# Shaping an antibody Fv against CopZ

An arginine stands out on the strand face of the bacterial copper chaperone CopZ, a positive charge in a site otherwise rich in hydrophobic and acidic side chains. Here an antibody Fv is edited against that site. Both the structures and the verdicts on binding are predictions from a modelled interface, with nothing measured.

Target sequence: MKSQIHLCQADIPTEILVFKTNLATKKRGKAAGHILNQNSSIVEWSIDMEDIDNVLRIVTSGNISEYQIIKMLRTNGFLCEILLD

Starting Fv: VH: DVQLQESGPSLVKPSQTLSLTCSVTGDVDIYSHGSWIRKFPGNRLEYMGYVTYSGSTLYNPSLKSRISITRDTSKNQYYLDLNSVTTEDTATYYCANRGLKYWGQGTLVTVSA VL: DIVLTQSPATLSVTPGNSVSLSCRASQSVRFRLHWYQQKSHESPRLLIKYDYFPESGIPSRFRGRGRGTRFRLSINSVETEDFGMYFCQQSGSSPLTFGGGTKLEIK

The predicted pose of the binder on its target:
């Protein structure tokens, strides 16, 4: 499942933020995606529903933090935490 | 869309300085890093370094003090100087920008006596 | 430096079949693994960025998978225009490094 693209013109400051989630179904993915698409600092996102951690990858313009994304999703009933490599 | 083109000599003698120019046209983003990459015979790619809008640089440690990357933003160009070349510097040289999304077509530089 | 090891060095395939190319990193690339295609006499073309995201215009038959130190590029139903070299590249640590490449050729 993929988001719309908001391309940044500079190589930096785009960042990749990665989370462990419970977005294991298309229904939950769509609901979370709707929430993510409302924030203009999120350039692109992707959910790997087949990964055991249901990994959410987010490309940002640098104006949003990991904790803001976690709060955004948790407030809407989803599990979201920083994925340590 | 943006276009990049490398230019410079195709033959350089050992111990000389290899000097190349990258010219950028089209939808130019002057804030993008100007990068140089080379491809050796046998398909091995090496990232050489970059120069930023402000002129700051980052070089691959393997090239030590032999490399210099500079730019002229008014001309939409950036430059590679590689000093004291040997036959091991024979490679196809590419310029790139926007995080290695856009590449020039490459130029083969042969170092030979 | 992060060493990227690609295997196999050469992969022979009949068009229509699917393949999977391997890239292994000596340490974590911090979710910053990218894939490039390079055909004969052409410049490298970015296929997949940040482990998983296809670049604009890349056919959906190309998919990136993996994280940390183990990565794969899958190509479902290989087409004749897909033959060429494939390189992985990491931007998780300086200097940026490339894998040694996998040559995809017709069987």
């Amino acid at each position: 499942m993929k988001s719309q693209i908001h391309l940044c013109q500079a190589d930096i400051p785009t960042e990749i933020l990665v989370f462990k989630t419970n977005l294991a179904t298309k229904k939950r993915g769509k609901a979370a995606g709707h929430i993510l698409n409302q924030n203009s600092s999120i350039v692109e996102w992707s959910i790997d529903m087949e990964d055991i951690d249901n990994v959410l990858r987010i490309v940002t313009s640098g104006n949003i933090s990991e904790y803001q994304i976690i709060k955004m999703l948790r407030t809407n009933g989803f599990l979201c935490e920083i994925l340590l490599d | 869309d943006v276009q990049l083109q490398e230019s410079g000599p195709s033959l350089v003698k050992p111990s000389q300085t290899l000097s190349l120019t990258c010219s950028v046209t089209g939808d130019v983003d002057i804030y993008s890093h100007g990068s140089w990459i080379r491809k050796f015979p046998g398909n091995r790619l090496e990232y050489m370094g970059y120069v930023t809008y402000s002129g700051s640089t980052l070089y691959n440690p393997s090239l030590k003090s032999r490399i210099s990357i500079t730019r002229d933003t008014s001309k939409n160009q950036y430059y590679l100087d590689l000093n004291s070349v040997t036959t091991e510097d024979t490679a196809t040289y590419y310029c790139a920008n926007r995080g290695l999304k856009y590449w020039g077509q490459g130029t083969l530089v042969t170092v030979s006596a | 430096d992060i060493v990227l090891t690609q295997s196999p060095a050469t992969l022979s395939v009949t068009p229509g079949n699917s393949v999977s190319l391997s890239c292994r990193a000596s340490q974590s690339v911090r979710f910053r693994l990218h894939w490039y295609q390079q055909k004969s006499h052409e410049s490298p073309r970015l296929l997949i960025k940040y482990d998983y995201f296809p670049e604009s215009g890349i056919p959906s038959r190309f998919r990136g998978r993996g994280r940390g130190t183990r990565f794969r590029l899958s190509i479902n139903s290989v087409e004749t225009e897909d033959f060429g070299m494939y390189f992985c590249q990491q931007s998780g640590s300086s200097p940026l490094t490339f894998g040694g490449g996998t040559k995809l050729e017709i069987k």

Numbering runs sequentially along each chain shown, and binder residues are marked heavy or light. Each step edits the baseline, the best design so far.

The arginine is target R57. In the starting model it forms a salt bridge with light D51 and a hydrogen bond with the backbone of light G66. Light-chain aromatic rings cover the surrounding surface, while the heavy-chain loops gather at target D11.

## The light-chain aromatic rings

Is a colleague right to suspect that light F31V makes the Fv bind more poorly? Yes, predicted binding is weaker than the baseline's. Light F31, in CDR-L1, rests against target V18, L83 and D85, whereas the valine variant cannot be placed reliably. Valine is still hydrophobic, but is probably too short to span this patch.

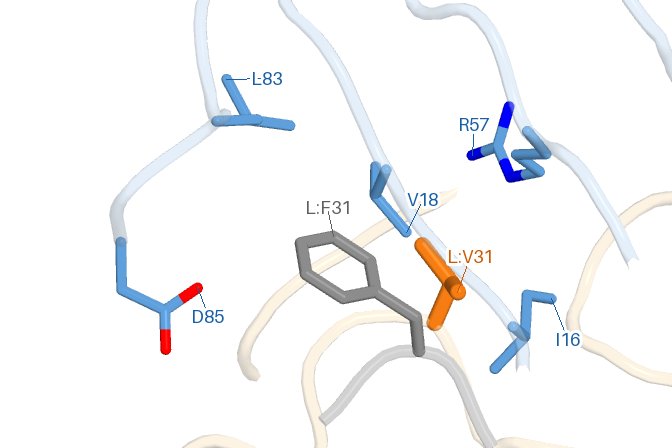
Light F31V is shown near target V18, L83 and D85, with the old side chain gray, the new one orange and target residues blue. The close-ups each come from a single predicted structure, whose polar contacts are dashed; the description keeps to bonds found in a majority of the models.

Would you expect heavy G99R with light F53E to help the Fv engage CopZ? No, the pair is predicted to hinder engagement. In the baseline, the backbone of heavy G99 in CDR-H3 hydrogen-bonds to target D11, and light F53 in CDR-L2 lies across target E44, W45, S46, R57 and V59. The variant has no dependable pose. Replacing a ring with a negative charge near target E44 looks costly, though this step cannot separate the edits.

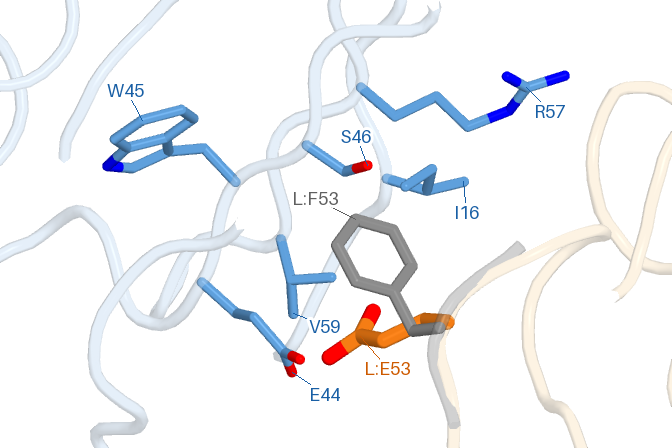
Light F53E is laid onto the earlier design's pose, beside target E44, W45, S46 and V59.

Could light F31I give the Fv a tighter hold? No, the modelled hold is looser. The ring's contacts with target V18, L83 and D85 give way to an uncertain placement. Isoleucine is larger than valine yet also falls short, suggesting that this patch prefers a broad, flat side chain to a branched one.

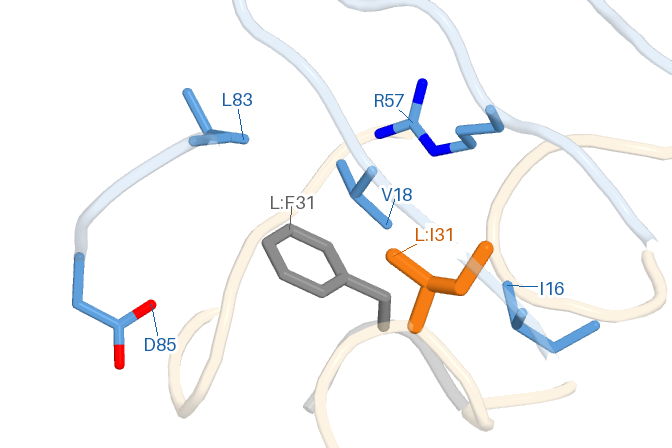
Light F31I appears with target I16, V18, L83 and D85.

Does light Y52P make the Fv less effective at binding? Yes, it is predicted to be less effective. Light Y52, in CDR-L2, leans on target S46 and D48, and the proline variant yields no trustworthy contacts to compare. Proline restricts the backbone and lacks an amide hydrogen, so it may disturb the loop that also carries light D51 and F53.

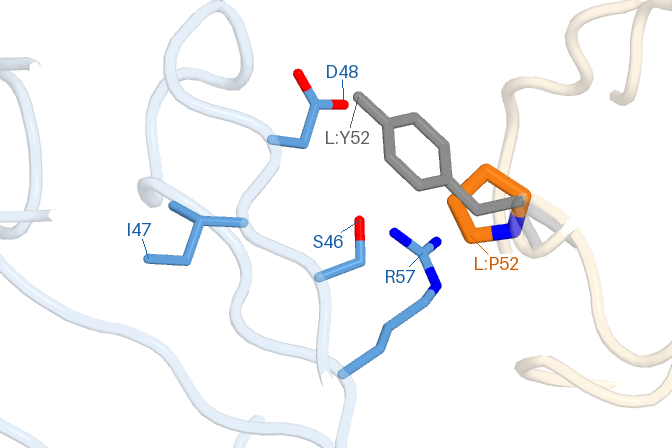
Light Y52P is overlaid on the earlier design's pose, near target S46, I47, D48 and R57.

## Around target D85 and I16

Is it true, as a colleague thinks, that light S28H with light P54W weakens binding? Yes, the prediction agrees. Light S28, in CDR-L1, hydrogen-bonds to target D85, while light P54, in CDR-L2, has no lasting contact. The variant's position is unresolved. Histidine may fit poorly where the small hydroxyl sits, or tryptophan may crowd its own loop.

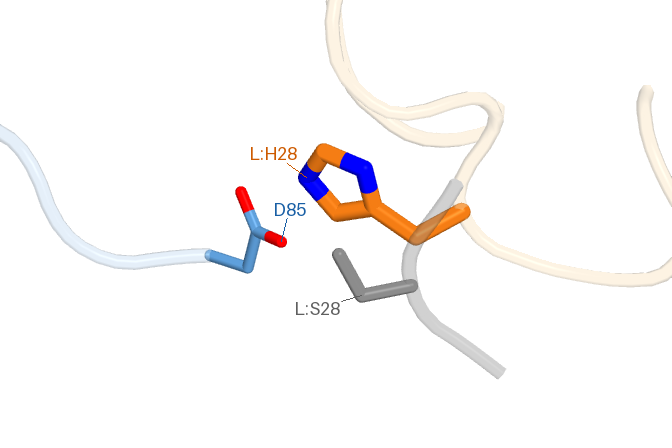
Light S28H is shown beside target D85.

Should light R30G with light Y50S help engagement? No, the computed engagement is poorer, and the starting design remains the baseline. Light R30, in CDR-L1, only grazes target D85, while light Y50, in CDR-L2, sits against target I16. No clear pose emerges after the edits. Losing hydrophobic cover could matter, as could losing a positive charge near an acidic residue.

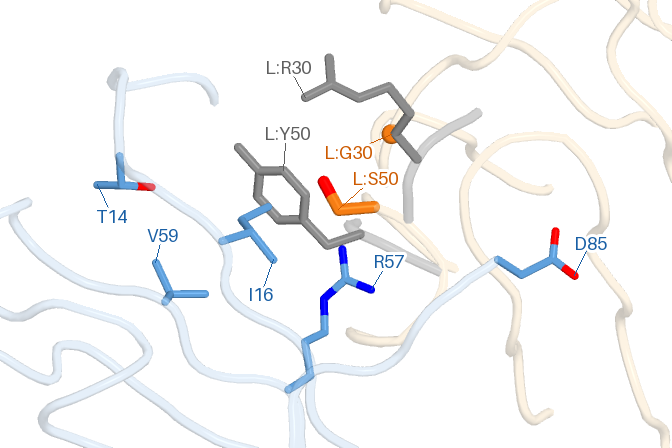
Light Y50S and R30G appear with target T14, I16, V59 and D85.

## Across the heavy and light loops

Could heavy Y31R with light P54Q tighten the hold? Yes, the predicted hold is tighter, and both edits enter the baseline. Neither old residue has a steady contact. Now heavy R31, in CDR-H1, brushes target D11, light Q54 brushes target K2, and the pose shifts. Arginine plausibly suits the acidic loop, but such faint contacts explain little, and neither edit can take the credit alone.

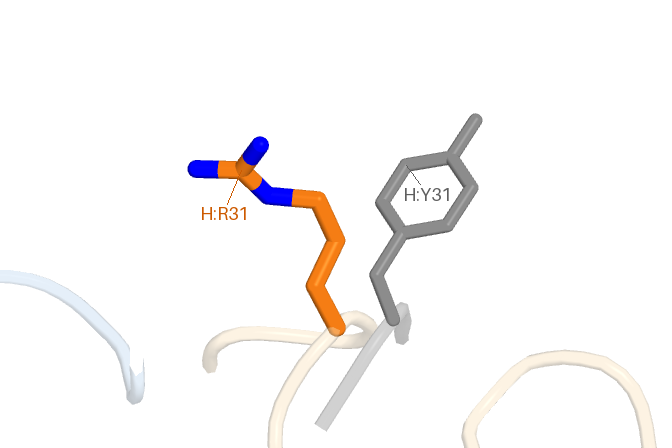
Heavy Y31R is shown with no target residue close enough to be drawn.

Do heavy D29M, heavy G99K and light Y52E together make the Fv less effective? Yes, far less effective in the model. In this baseline, neither heavy D29, in CDR-H1, nor heavy G99 touches the target consistently. Light Y52, however, nestles among target K2, S46, I47, D48 and R57, and hydrogen-bonds to the backbone of target I47. The variant cannot be positioned with confidence. Glutamate may be repelled by target D48, although the heavy-chain edits could also contribute.

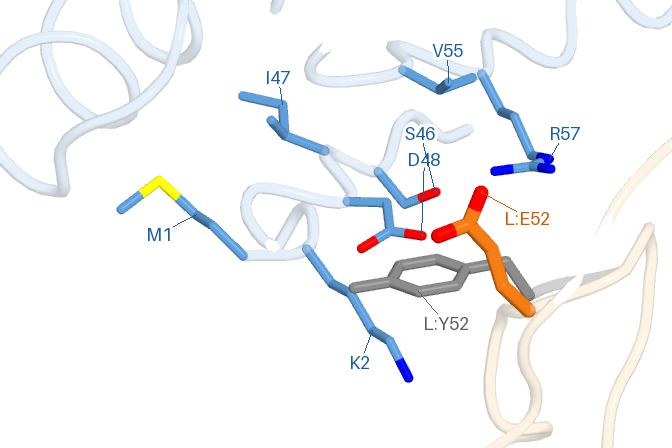
Light Y52E is laid onto the earlier design's pose, among target K2, S46, I47, D48 and R57.

A colleague expects light F31Y to bind more poorly than the baseline; do you agree? Your colleague is right: predicted binding is far weaker. Light F31 still meets target V18, L83 and D85, and adding a hydroxyl leaves no reliable pose. That polar group may be hard to accommodate against a largely hydrophobic patch. Together with valine and isoleucine, this points to a close fit for phenylalanine.

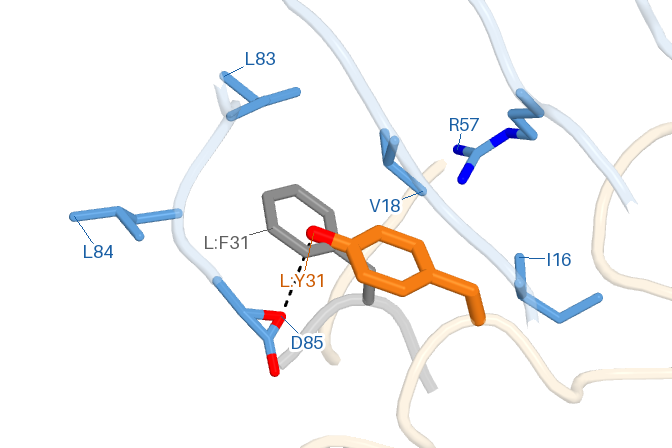
Light F31Y appears with target V18, L83, L84 and D85.

Would you expect heavy R98K, light Y50R and light Y52M to help the Fv engage? No, they are predicted to hinder it severely. Beforehand, heavy R98 in CDR-H3 lies against target D11, light Y50 covers target I16, and light Y52 has its packing and its hydrogen bond to target I47. Afterwards the placement is uncertain. A charged arginine seems a poor partner for target I16, but its effect is not isolated.

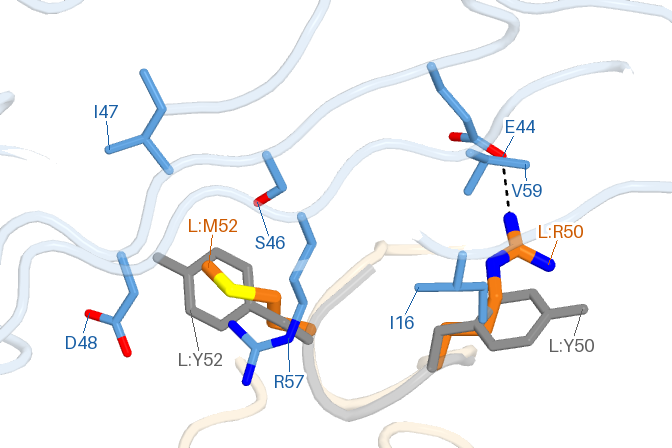
Light Y52M and Y50R are shown with target I16, S46, I47, D48 and R57.

## The light chain around target R57

Could light Y52V give a tighter hold? Yes, the computed hold is far tighter, and the edit joins the baseline. Valine gives up the tyrosine's contacts with target S46, I47 and D48, stays against target R57, and hydrogen-bonds through its backbone to target K2. In the framework, light R67 gains packing against target D51 and a salt bridge to target D85, which also bonds to the backbone of light G68. Light R65 loses its salt bridge to target E50.

A compact side chain may let the light chain settle more favorably. Small size alone seems insufficient, since proline, with its constrained backbone, fares worse than tyrosine in the starting design. The longer glutamate and methionine appear only alongside other edits.

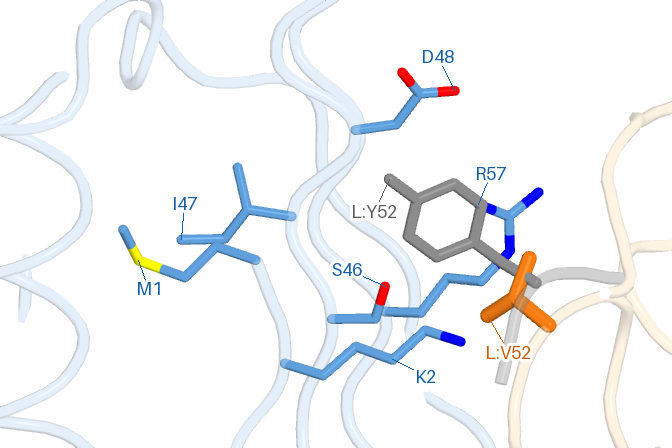
Light Y52V appears among target K2, S46, I47, D48 and R57.

Do light R32K, Y50W and F53Y render the Fv less effective? Yes, predicted binding falls sharply. In the baseline, light R32 in CDR-L1 contacts target I16, light Y50 contacts target I16 and V59, and light F53 covers the patch around target W45. The variant finds no convincing pose. Each edit keeps its chemical family, so exact shape probably matters at one or more of these positions.

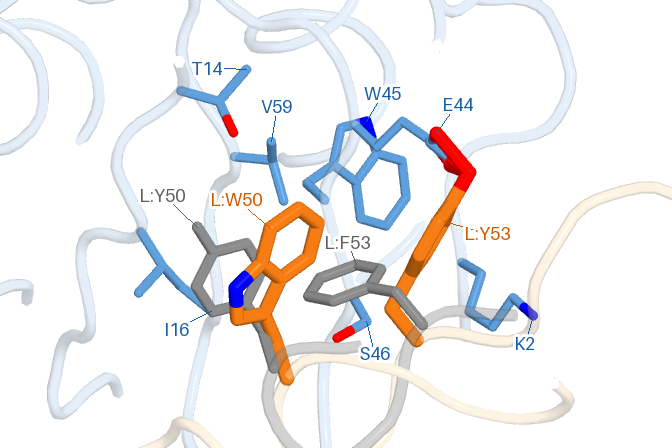
Light F53Y and Y50W are shown with target I16, E44, W45, S46 and V59.

## The heavy chain near target D11

Is a colleague right that heavy I30P, L58N and R98V make binding poorer? No, predicted binding is stronger, and all three are carried into the baseline. Heavy positions 30, in CDR-H1, and 58, in CDR-H2, have no persistent target contact before or after. Heavy V98 only skims target D11, as the arginine does just before the edit. The contacts do not explain the gain, though a change in loop shape is possible.

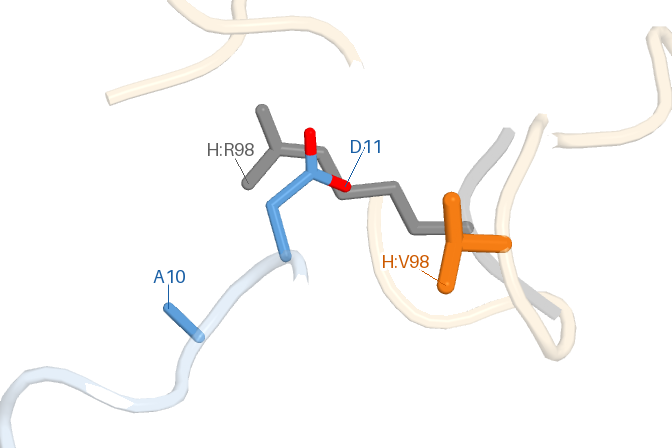
Heavy R98V is shown near target A10 and D11.

## The patch around target W45

Would light S28D with light F53Q help the Fv engage CopZ? No, modelled engagement is far worse. Light position 28 has only a glancing contact with target D85 either way, though aspartate brings like charges together. Light Q53 hydrogen-bonds to target E44 and touches target S46, but lacks the ring's contacts with target W45, R57 and V59.

The pose shifts, and light R63 and R65 gain salt bridges to target E50. Meanwhile heavy Y102 leaves target D11, light G66 loses its bond to target R57, and light R67 stops packing against target D51. The new polar contacts apparently cannot repay these losses.

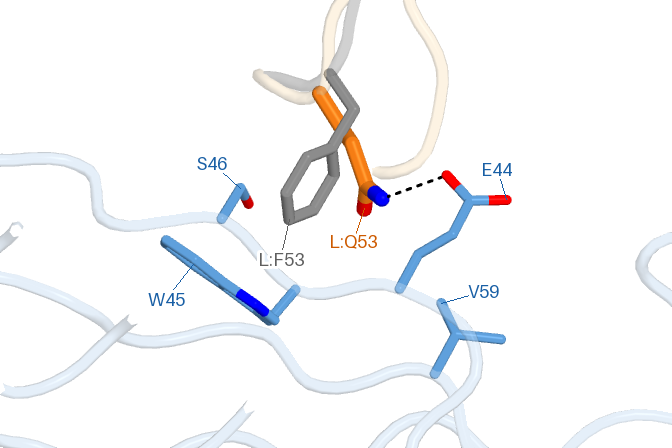
Light F53Q is shown with the old binder laid onto the new pose, beside target E44, W45, S46 and V59.

Could light F53R tighten the hold? No, the predicted hold is far looser. Arginine trades the ring's broad packing for a salt bridge to target E44, contacts with target K2 and I5, and hydrogen bonds to target S3. As the pose moves, light S28 bonds to target D85 and light R63 pairs with target E50, but the same heavy Y102, light G66 and light R67 contacts disappear. This single edit suggests that phenylalanine helps hold the whole interface in register.

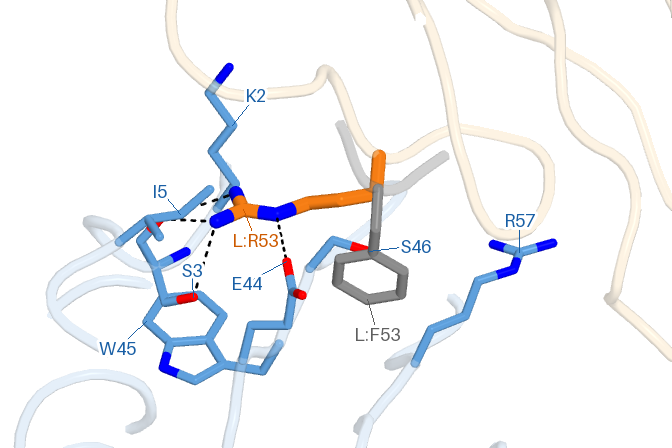
Light F53R appears with target K2, S3, I5, E44 and W45.

## The whole interface

The best design overall carries heavy I30P, Y31R, L58N and R98V with light Y52V and P54Q. It is predicted to bind far better than the starting Fv, and its interface is modelled with confidence.

Final Fv: VH: DVQLQESGPSLVKPSQTLSLTCSVTGDVDPRSHGSWIRKFPGNRLEYMGYVTYSGSTNYNPSLKSRISITRDTSKNQYYLDLNSVTTEDTATYYCANVGLKYWGQGTLVTVSA VL: DIVLTQSPATLSVTPGNSVSLSCRASQSVRFRLHWYQQKSHESPRLLIKYDVFQESGIPSRFRGRGRGTRFRLSINSVETEDFGMYFCQQSGSSPLTFGGGTKLEIK

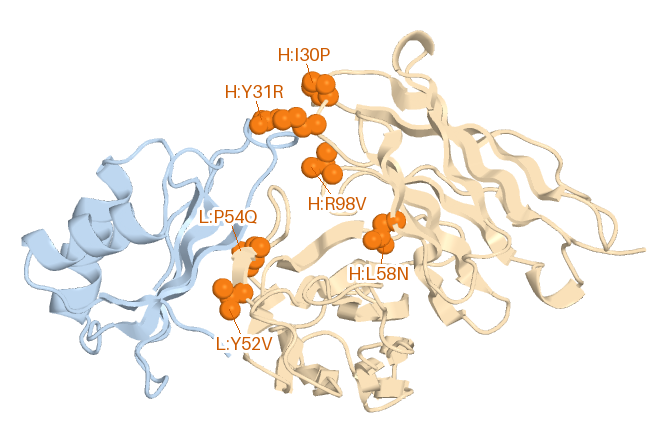
The final complex shows the target in pale blue and the binder in pale orange, with side chains that differ from the start as orange spheres.

The predictions favor an interface carried mainly by the light chain. They prefer phenylalanine at light 31, against target V18 and L83, and at light 53, across the patch around target W45 and V59. Light 52 does best with a compact valine beside target R57. Light R32 and Y50 cover target I16 and seem worth keeping, although neither is edited alone.

Complementary charges complete the modelled site: light D51 pairs with target R57, light K49 with target E44, and light R67 with target D51, D53 and D85. Heavy D29 and R31 rest against target P13, and heavy Y102 against target A10 and D11.

The predictions argue against valine, isoleucine or tyrosine at light 31, proline at light 52, and charged or polar replacements at light 53, even when those replacements offer new hydrogen bonds or salt bridges.